Student: The target is dUTP diphosphatase, with this sequence: MPSGRKNQIPVVLEEYLDGFGNARMPIRAHSDDAGFDLFVARETLVPAHGFADVPSGVRMQLPNGYWGMLTGRSSTIRKRGLLVVQGIIDTGYTGELFSAVWNLTDKPVLIEEGDRVAQLIILPNSTQQSVLRRSDGLGDTKRGSNGFGSSGR

The starting minibinder is: MREKFEELREEIEEDLEEAEEEGDKAAAAVLEMLIEAADEVLDDPGISREKLARVYRRVYTIYQFAVEYGIDPDDAAELLEILAELMRRMQ

Folding the sequences together gives this model.
Amino acid sequence: MPSGRKNQIPVVLEEYLDGFGNARMPIRAHSDDAGFDLFVARETLVPAHGFADVPSGVRMQLPNGYWGMLTGRSSTIRKRGLLVVQGIIDTGYTGELFSAVWNLTDKPVLIEEGDRVAQLIILPNSTQQSVLRRSDGLGDTKRGSNGFGSSGR
Amino acid sequence: MREKFEELREEIEEDLEEAEEEGDKAAAAVLEMLIEAADEVLDDPGISREKLARVYRRVYTIYQFAVEYGIDPDDAAELLEILAELMRRMQ
């Protein structure tokens, strides 16, 4: 991309002719946020210890070579006991974005229209530019085979 | 009209007490949401038709959930009926 130019991503907002919904443009609340907050388009009840698909009313066309990661906002789990299942939005998907939300509590939870429970992060698709090659060994690195926070348990 | 609304609110509260005594957490949560919706109306004597429509949509969502998950939907259905009548009287 030329220097200083941003990707232009077409967005279509669902129209709810039945009067039960309101789709809004995703936003970045702060200029340094990693993701776009998605607004809940229709009120959704999530059963206790179950899940529901929470509609955004948003469709978009990601640029070639990019994918989208749907994930929860920090407050969603911490304040509401709701877990947003990480979603992978492949290049070429132009359907509505839904957030799959698990309710970790013992009672139904109402997610209201206009709530922001999820965010979308747009990432380069480096897998598309990569080929795996079988090898008899790997080179030395300072980390080596150390994992799981190598400083302790 | 408001007297009927207040009577329904009291019936929902009695149903809530019964659900709590039976340990039915899902029914209790639904009934609590209905009471909160009813109180939005009762606590706002000058409620606009637009705000009333938003309350109706919430109760409708609760009704659909109750039907889908096998929770008694009768209180939600009665509340929808009264809300629809109230909205019709406002134009």
């Amino acid at each position: 991309m030329p220097s200083g130019r941003k990707n232009q991503i077409p967005v279509v907002l669902e129209e709810y002719l039945d009067g039960f919904g309101n789709a809004r443009m995703p936003i970045r609340a702060h200029s340094d946020d990693a993701g776009f907050d998605l607004f809940v388009a229709r009120e959704t009840l999530v059963p206790a210890h179950g899940f529901a698909d929470v509609p955004s009313g948003v469709r978009m066309q990601l640029p070639n070579g990019y994918w989208g990661m749907l994930t929860g906002r920090s407050s969603t789990i911490r304040k509401r006991g709701l877990l947003v299942v990480q979603g992978i939005i492949d290049t070429g998907y132009t359907g509505e974005l839904f957030s799959a939300v698990w309710n970790l509590t013992d009672k139904p939870v109402l997610i209201e229209e206009g709530d922001r429970v999820a965010q979308l992060i747009i990432l380069p698709n480096s897998t598309q530019q990569s080929v795996l090659r079988r090898s008899d060994g790997l080179g030395d690195t300072k980390r080596g085979s150390n994992g799981f926070g190598s400083s302790g348990r | 009209m408001r007297e009927k609304f207040e009577e329904l609110r009291e019936e929902i509260e009695e149903d809530l007490e019964e659900a709590e005594e039976e340990g039915d957490k899902a029914a209790a949560a639904v009934l609590e949401m209905l009471i909160e919706a009813a109180d939005e109306v009762l606590d706002d004597p000058g409620i606009s038709r637009e705000k009333l429509a938003r309350v109706y949509r919430r109760v409708y969502t609760i009704y659909q959930f109750a039907v889908e998950y096998g929770i008694d939907p009768d209180d939600a259905a009665e509340l929808l009926e009264i809300l629809a009548e109230l909205m019709r009287r406002m134009q």

All structures and binding outcomes here are computed predictions, not measurements.

Should the binder mutation Met33 to Phe be avoided?

Tutor: No, it boosts predicted binding and is carried forward. From helix 2, both side chains touch the target's Leu45, Pro108, Val109 and Leu110. The partners don't change, so the rigid ring probably just fills this hydrophobic patch better.

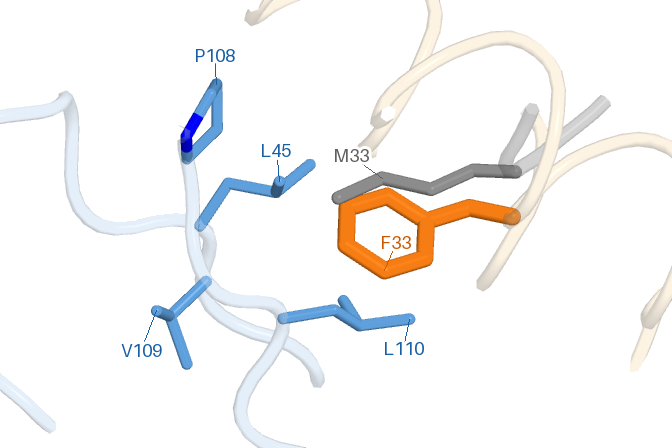
Met33 to Phe, with the old side chain gray, the new one orange, and target Leu45, Pro108, Val109 and Leu110 blue. These views use one predicted model apiece and draw its polar contacts as dashes; the text counts only contacts that most of the models share.

Student: Give me a call on Arg58 to Pro: keep, cut, or indifferent?

Tutor: Cut; predicted binding is far worse than for the best design so far. Arg58, in helix 3, lies against target Leu110 and forms a salt bridge with Glu43. With proline, the binder has no reliable placement, plausibly because the charge is gone and the helix is disturbed.

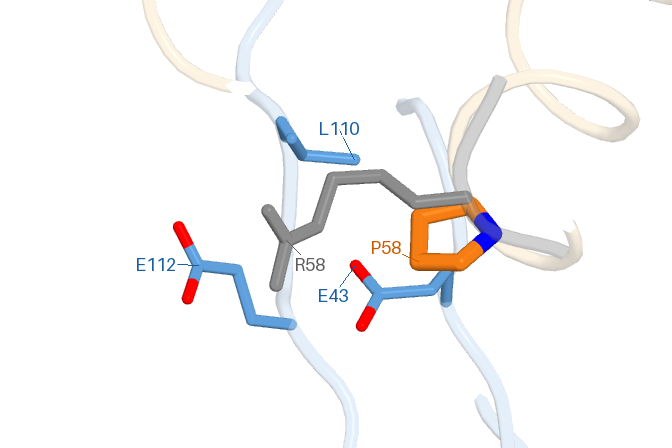
Arg58 to Pro, overlaid on the earlier pose, near target Glu43, Leu110 and Glu112.

Student: Does Ala26 to Asp with Val30 to Leu count as a gain-of-binding variant?

Tutor: Yes, it gains binding in the model, and both mutations stay. Position 26 touches target Pro108 either way. Further along helix 2, Val30 has no steady contact, whereas the longer leucine reaches target Leu45 and Pro108. That packing may help, but neither mutation is tested alone.

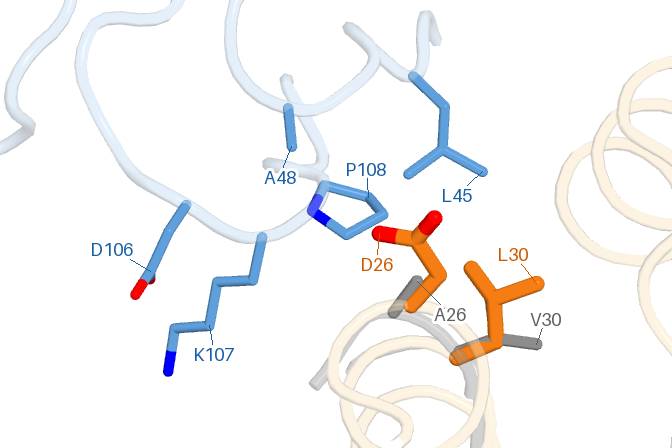
Ala26 to Asp and Val30 to Leu, near target Leu45, Lys107 and Pro108.

Student: Should Phe65 to Ile be avoided?

Tutor: Yes, predicted binding drops sharply. Phe65, in helix 3, rests on the target's Leu45, Pro47 and Pro108, and isoleucine yields no convincing complex. Being hydrophobic apparently isn't enough here without the ring's reach and flat face.

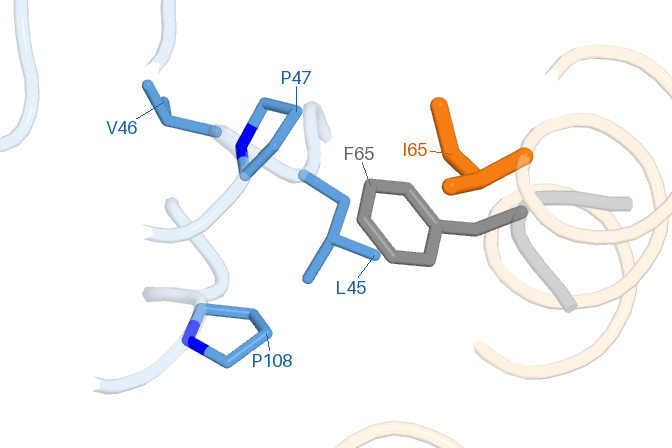
Phe65 to Ile, beside target Leu45, Pro47 and Pro108.

Student: What's your call on Phe33 to Ile with Phe65 to Met?

Tutor: Cut; modelled binding worsens greatly. The two rings share target Leu45 and Pro108, and without them the binder's position is uncertain. They may form a single hydrophobic cluster, though this round can't divide the blame.

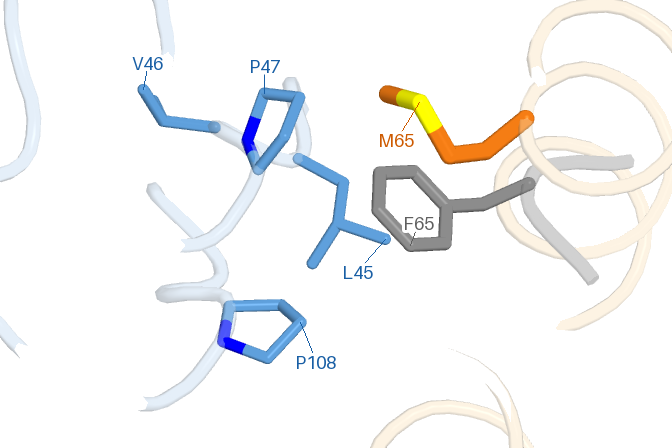
Phe65 to Met, beside target Leu45, Pro47 and Pro108.

Student: Is Asp26 to Ala with Phe33 to Ala a gain-of-binding variant?

Tutor: No, it's predicted to lose binding heavily, with no dependable pose. Asp26 touches only target Pro108, while Phe33 spans the patch from Leu45 to Leu110. Shrinking the ring to a methyl group seems the likelier cause, but the mutations come together.

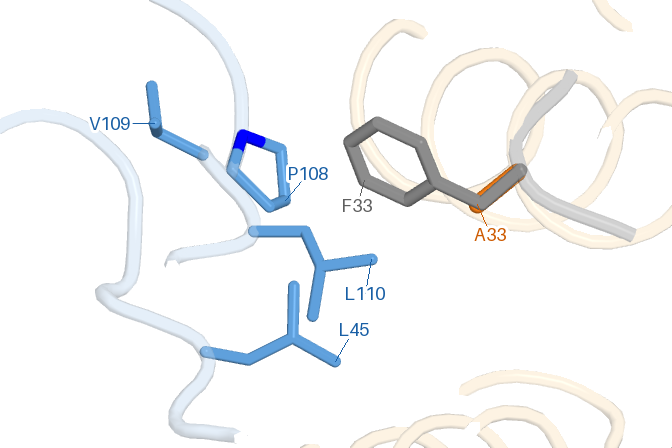
Phe33 to Ala, overlaid on the earlier pose, with target Leu45, Pro108, Val109 and Leu110.

Student: Should Ile62 to Ala be avoided?

Tutor: Yes, expected binding falls steeply. Ile62, in helix 3, presses against target Leu45, and the alanine variant finds no clear seat. Alanine probably leaves a gap beside the leucine that both binder phenylalanines also use.

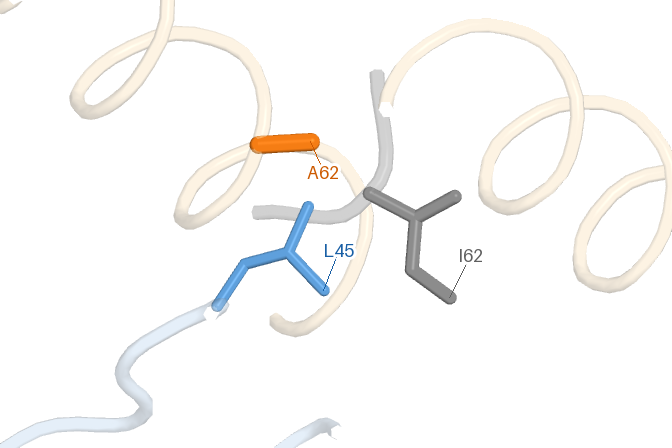
Ile62 to Ala, next to target Leu45.

Student: And Arg58 to Pro, now with Asp26 and Leu30 present: keep, cut, or indifferent?

Tutor: Cut; predicted binding is again far worse. Proline still touches target Glu43, but loses arginine's packing against Leu110 and its salt bridge, here to Glu112. A long, positive side chain seems suited to this acidic edge.

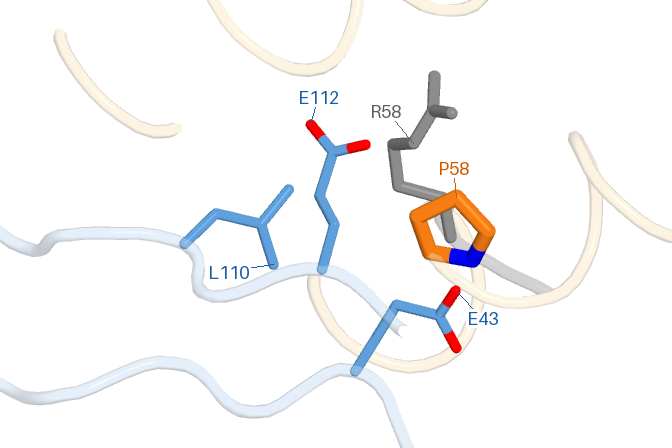
Arg58 to Pro, near target Glu43, Leu110 and Glu112.

Student: Should Phe33 to Ala with Tyr69 to Asn be considered a gain?

Tutor: No, the computed loss is large. The mutations remove Phe33's ring from the hydrophobic patch and Tyr69's from target Pro47, and no trustworthy complex emerges. That echoes the earlier Ala33 variant, although Asn69 may contribute.

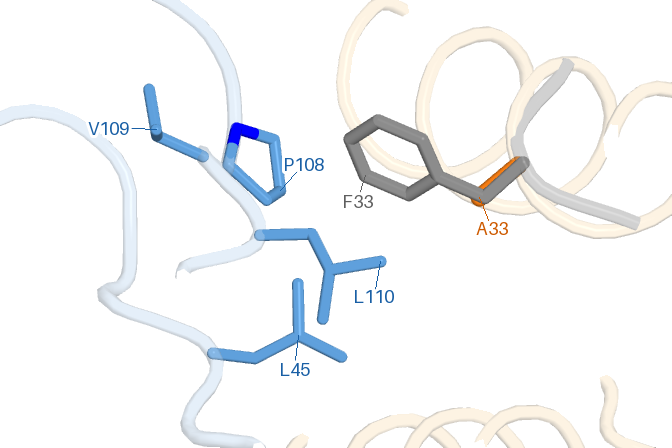
Phe33 to Ala, superimposed on the earlier pose, near target Leu45, Pro108, Val109 and Leu110.

Student: Should Arg57 to Ile with Phe65 to Trp be avoided?

Tutor: Yes, predicted binding plunges, and the pose is unresolved. Arg57, in helix 3, contacts target Phe20 and pairs with Glu113, a salt bridge isoleucine cannot make. Tryptophan may also be too bulky for Phe65's place by target Pro47 and Pro108. Either could be responsible.

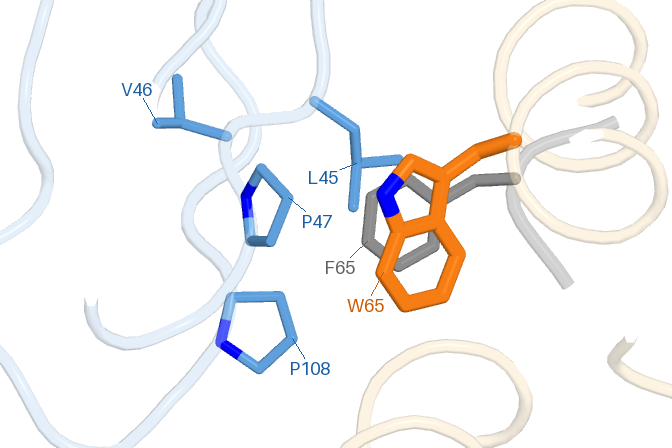
Phe65 to Trp, beside target Leu45, Pro47 and Pro108.

Student: Give me a call on Phe33 to Ile alone.

Tutor: Cut; modelled binding worsens. Isoleucine keeps target Leu110 but loses Leu45, Pro108 and Val109, suggesting it is too short to cover the patch. A new hydrogen bond from binder Thr61 to target Glu43 doesn't make up the difference.

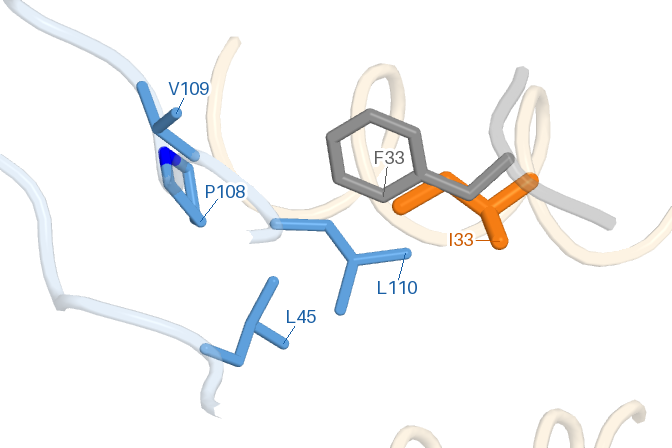
Phe33 to Ile, with target Leu45, Pro108, Val109 and Leu110.

Student: Is Thr61 to Ala a gain-of-binding variant?

Tutor: Yes, it gains predicted binding and joins the best design so far. This helix 3 position touches target Glu43 before and after, while binder Leu30 loses contact with target Leu45, so the contacts don't explain the gain. Alanine's small size or preference for helices might.

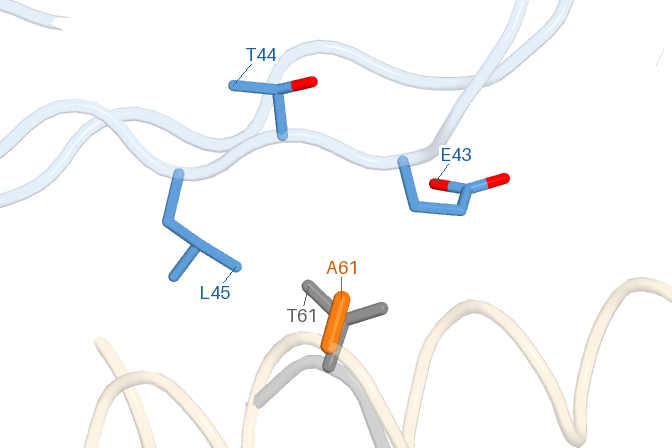
Thr61 to Ala, near target Glu43, Thr44 and Leu45.

Student: Should Phe33 to Met with Ala61 to Val be avoided?

Tutor: Yes, computed binding drops a long way. Methionine keeps the ring's partners, and valine adds target Leu45 to its Glu43 contact. However, binder Leu30 shifts from target Pro108 to Leu45, and binder Arg58 loses its salt bridge to target Glu43. Valine may crowd the interface, though the first round already favors phenylalanine over methionine.

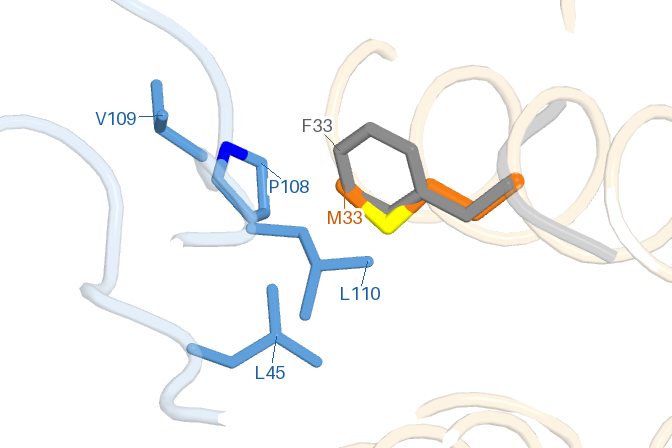
Phe33 to Met, with target Leu45, Pro108, Val109 and Leu110.

Student: Keep, cut, or indifferent on Phe33 to Glu with Ala61 to Asn?

Tutor: Cut; expected binding is much worse, with no credible bound arrangement. Glutamate would bring a charge into Phe33's hydrophobic patch, and asparagine would add bulk beside target Glu43. Both could be costly.

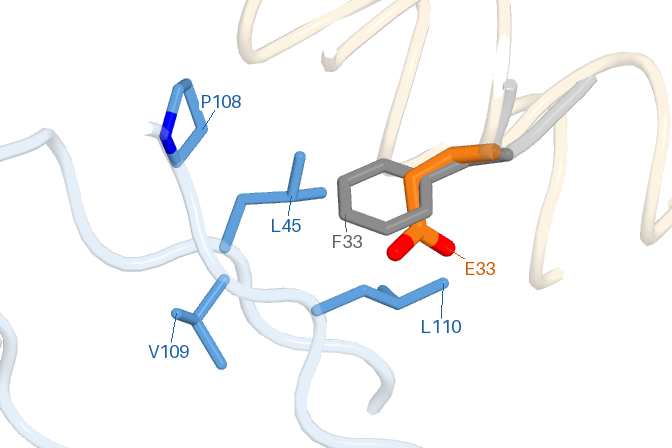
Phe33 to Glu, overlaid on the earlier pose, with target Leu45, Pro108, Val109 and Leu110.

Student: Should Tyr69 to Gln be considered a gain?

Tutor: No, predicted binding is about level, so tyrosine stays. From helix 3, its ring leans on target Pro47, which glutamine only grazes. That contact appears to matter little.

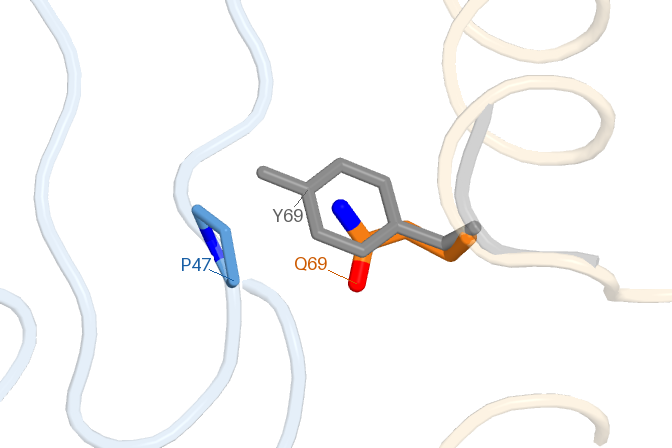
Tyr69 to Gln, next to target Pro47.

Student: Should Lys25 to Arg with Tyr60 to Met be avoided?

Tutor: Not necessarily; the pair is roughly neutral in the model, though it isn't carried forward. In helix 2, arginine preserves lysine's salt bridge to target Asp106. In helix 3, methionine takes over tyrosine's packing against target Phe20. Each seems to offer similar chemistry.

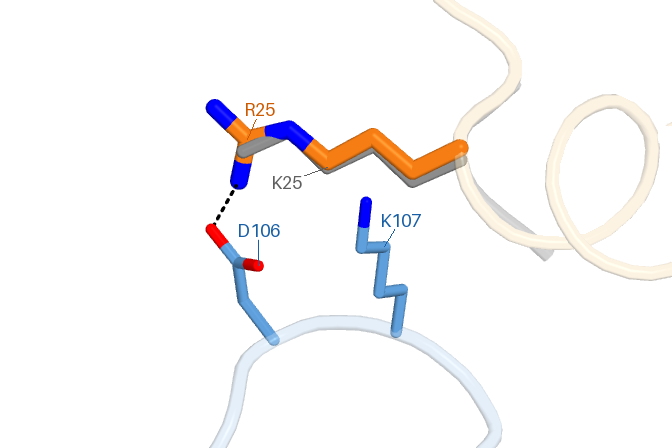
Lys25 to Arg, near target Asp106 and Lys107.

Student: What's the call on Phe65 to Ser?

Tutor: Cut; predicted binding worsens severely, and the binder can't be placed with confidence. Small, polar serine presumably cannot cover target Leu45, Pro47 and Pro108 as the ring does.

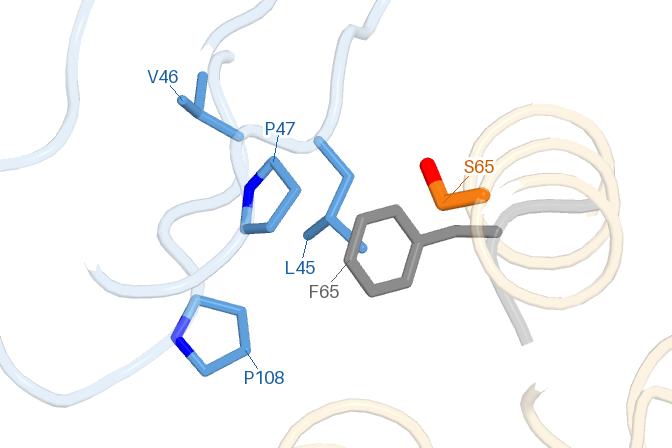
Phe65 to Ser, beside target Leu45, Pro47 and Pro108.

Student: Is Phe33 to Leu with Tyr60 to Val a gain-of-binding variant?

Tutor: No, it loses modelled binding. Valine still meets target Phe20, but leucine retains only target Leu110. Binder Leu30 and Ile62 also lose target Pro108 and Leu45, respectively, and binder Arg58's salt bridge to target Glu43 breaks. Removing Phe33 may loosen its neighbors, though Val60 could share the blame.

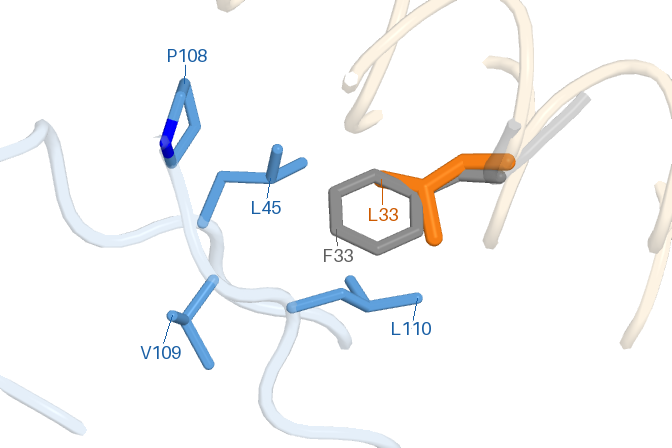
Phe33 to Leu, with target Leu45, Pro108, Val109 and Leu110.

Student: Which design is best overall?

Tutor: The one combining Ala26 to Asp, Val30 to Leu, Met33 to Phe and Thr61 to Ala. It is predicted to bind far better than the start, with a confidently modelled interface.

Its sequence is: MREKFEELREEIEEDLEEAEEEGDKDAAALLEFLIEAADEVLDDPGISREKLARVYRRVYAIYQFAVEYGIDPDDAAELLEILAELMRRMQ

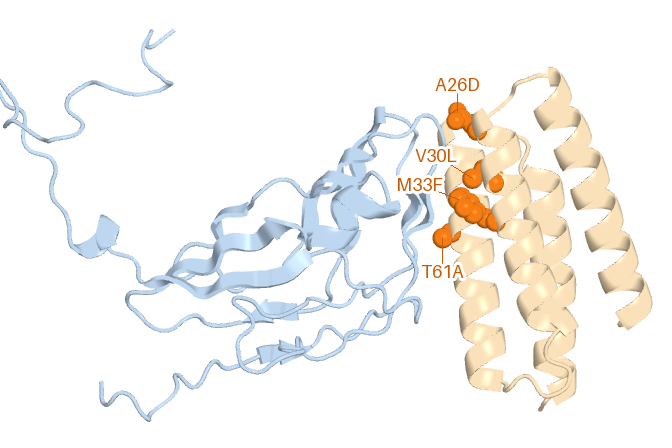
The final complex, with the target pale blue, the binder pale orange, and side chains that differ from the start as orange spheres.

Student: So what does this target want from a binder?

Tutor: The predictions favor hydrophobic cover for its Leu45, Pro47, Pro108, Val109 and Leu110. On the binder, that means phenylalanine at 33 and 65, supported by isoleucine at 62, with a small alanine at 61. Asp26 and Leu30 are favored as a pair.

Around that core, the modelled binder meets acidic residues with positive ones: Lys25 with target Asp106, Arg57 with target Glu113, and Arg58 with target Glu43 and Glu112. Binder positions 25, 60 and 69 look more forgiving, accepting Arg25 with Met60, or Gln69.

The predictions argue against proline at 58, trimming Ile62 to alanine, and trading either phenylalanine for something smaller or polar. Tryptophan at 65 and larger residues at 61 are also suspect, though that evidence comes mostly from paired mutations.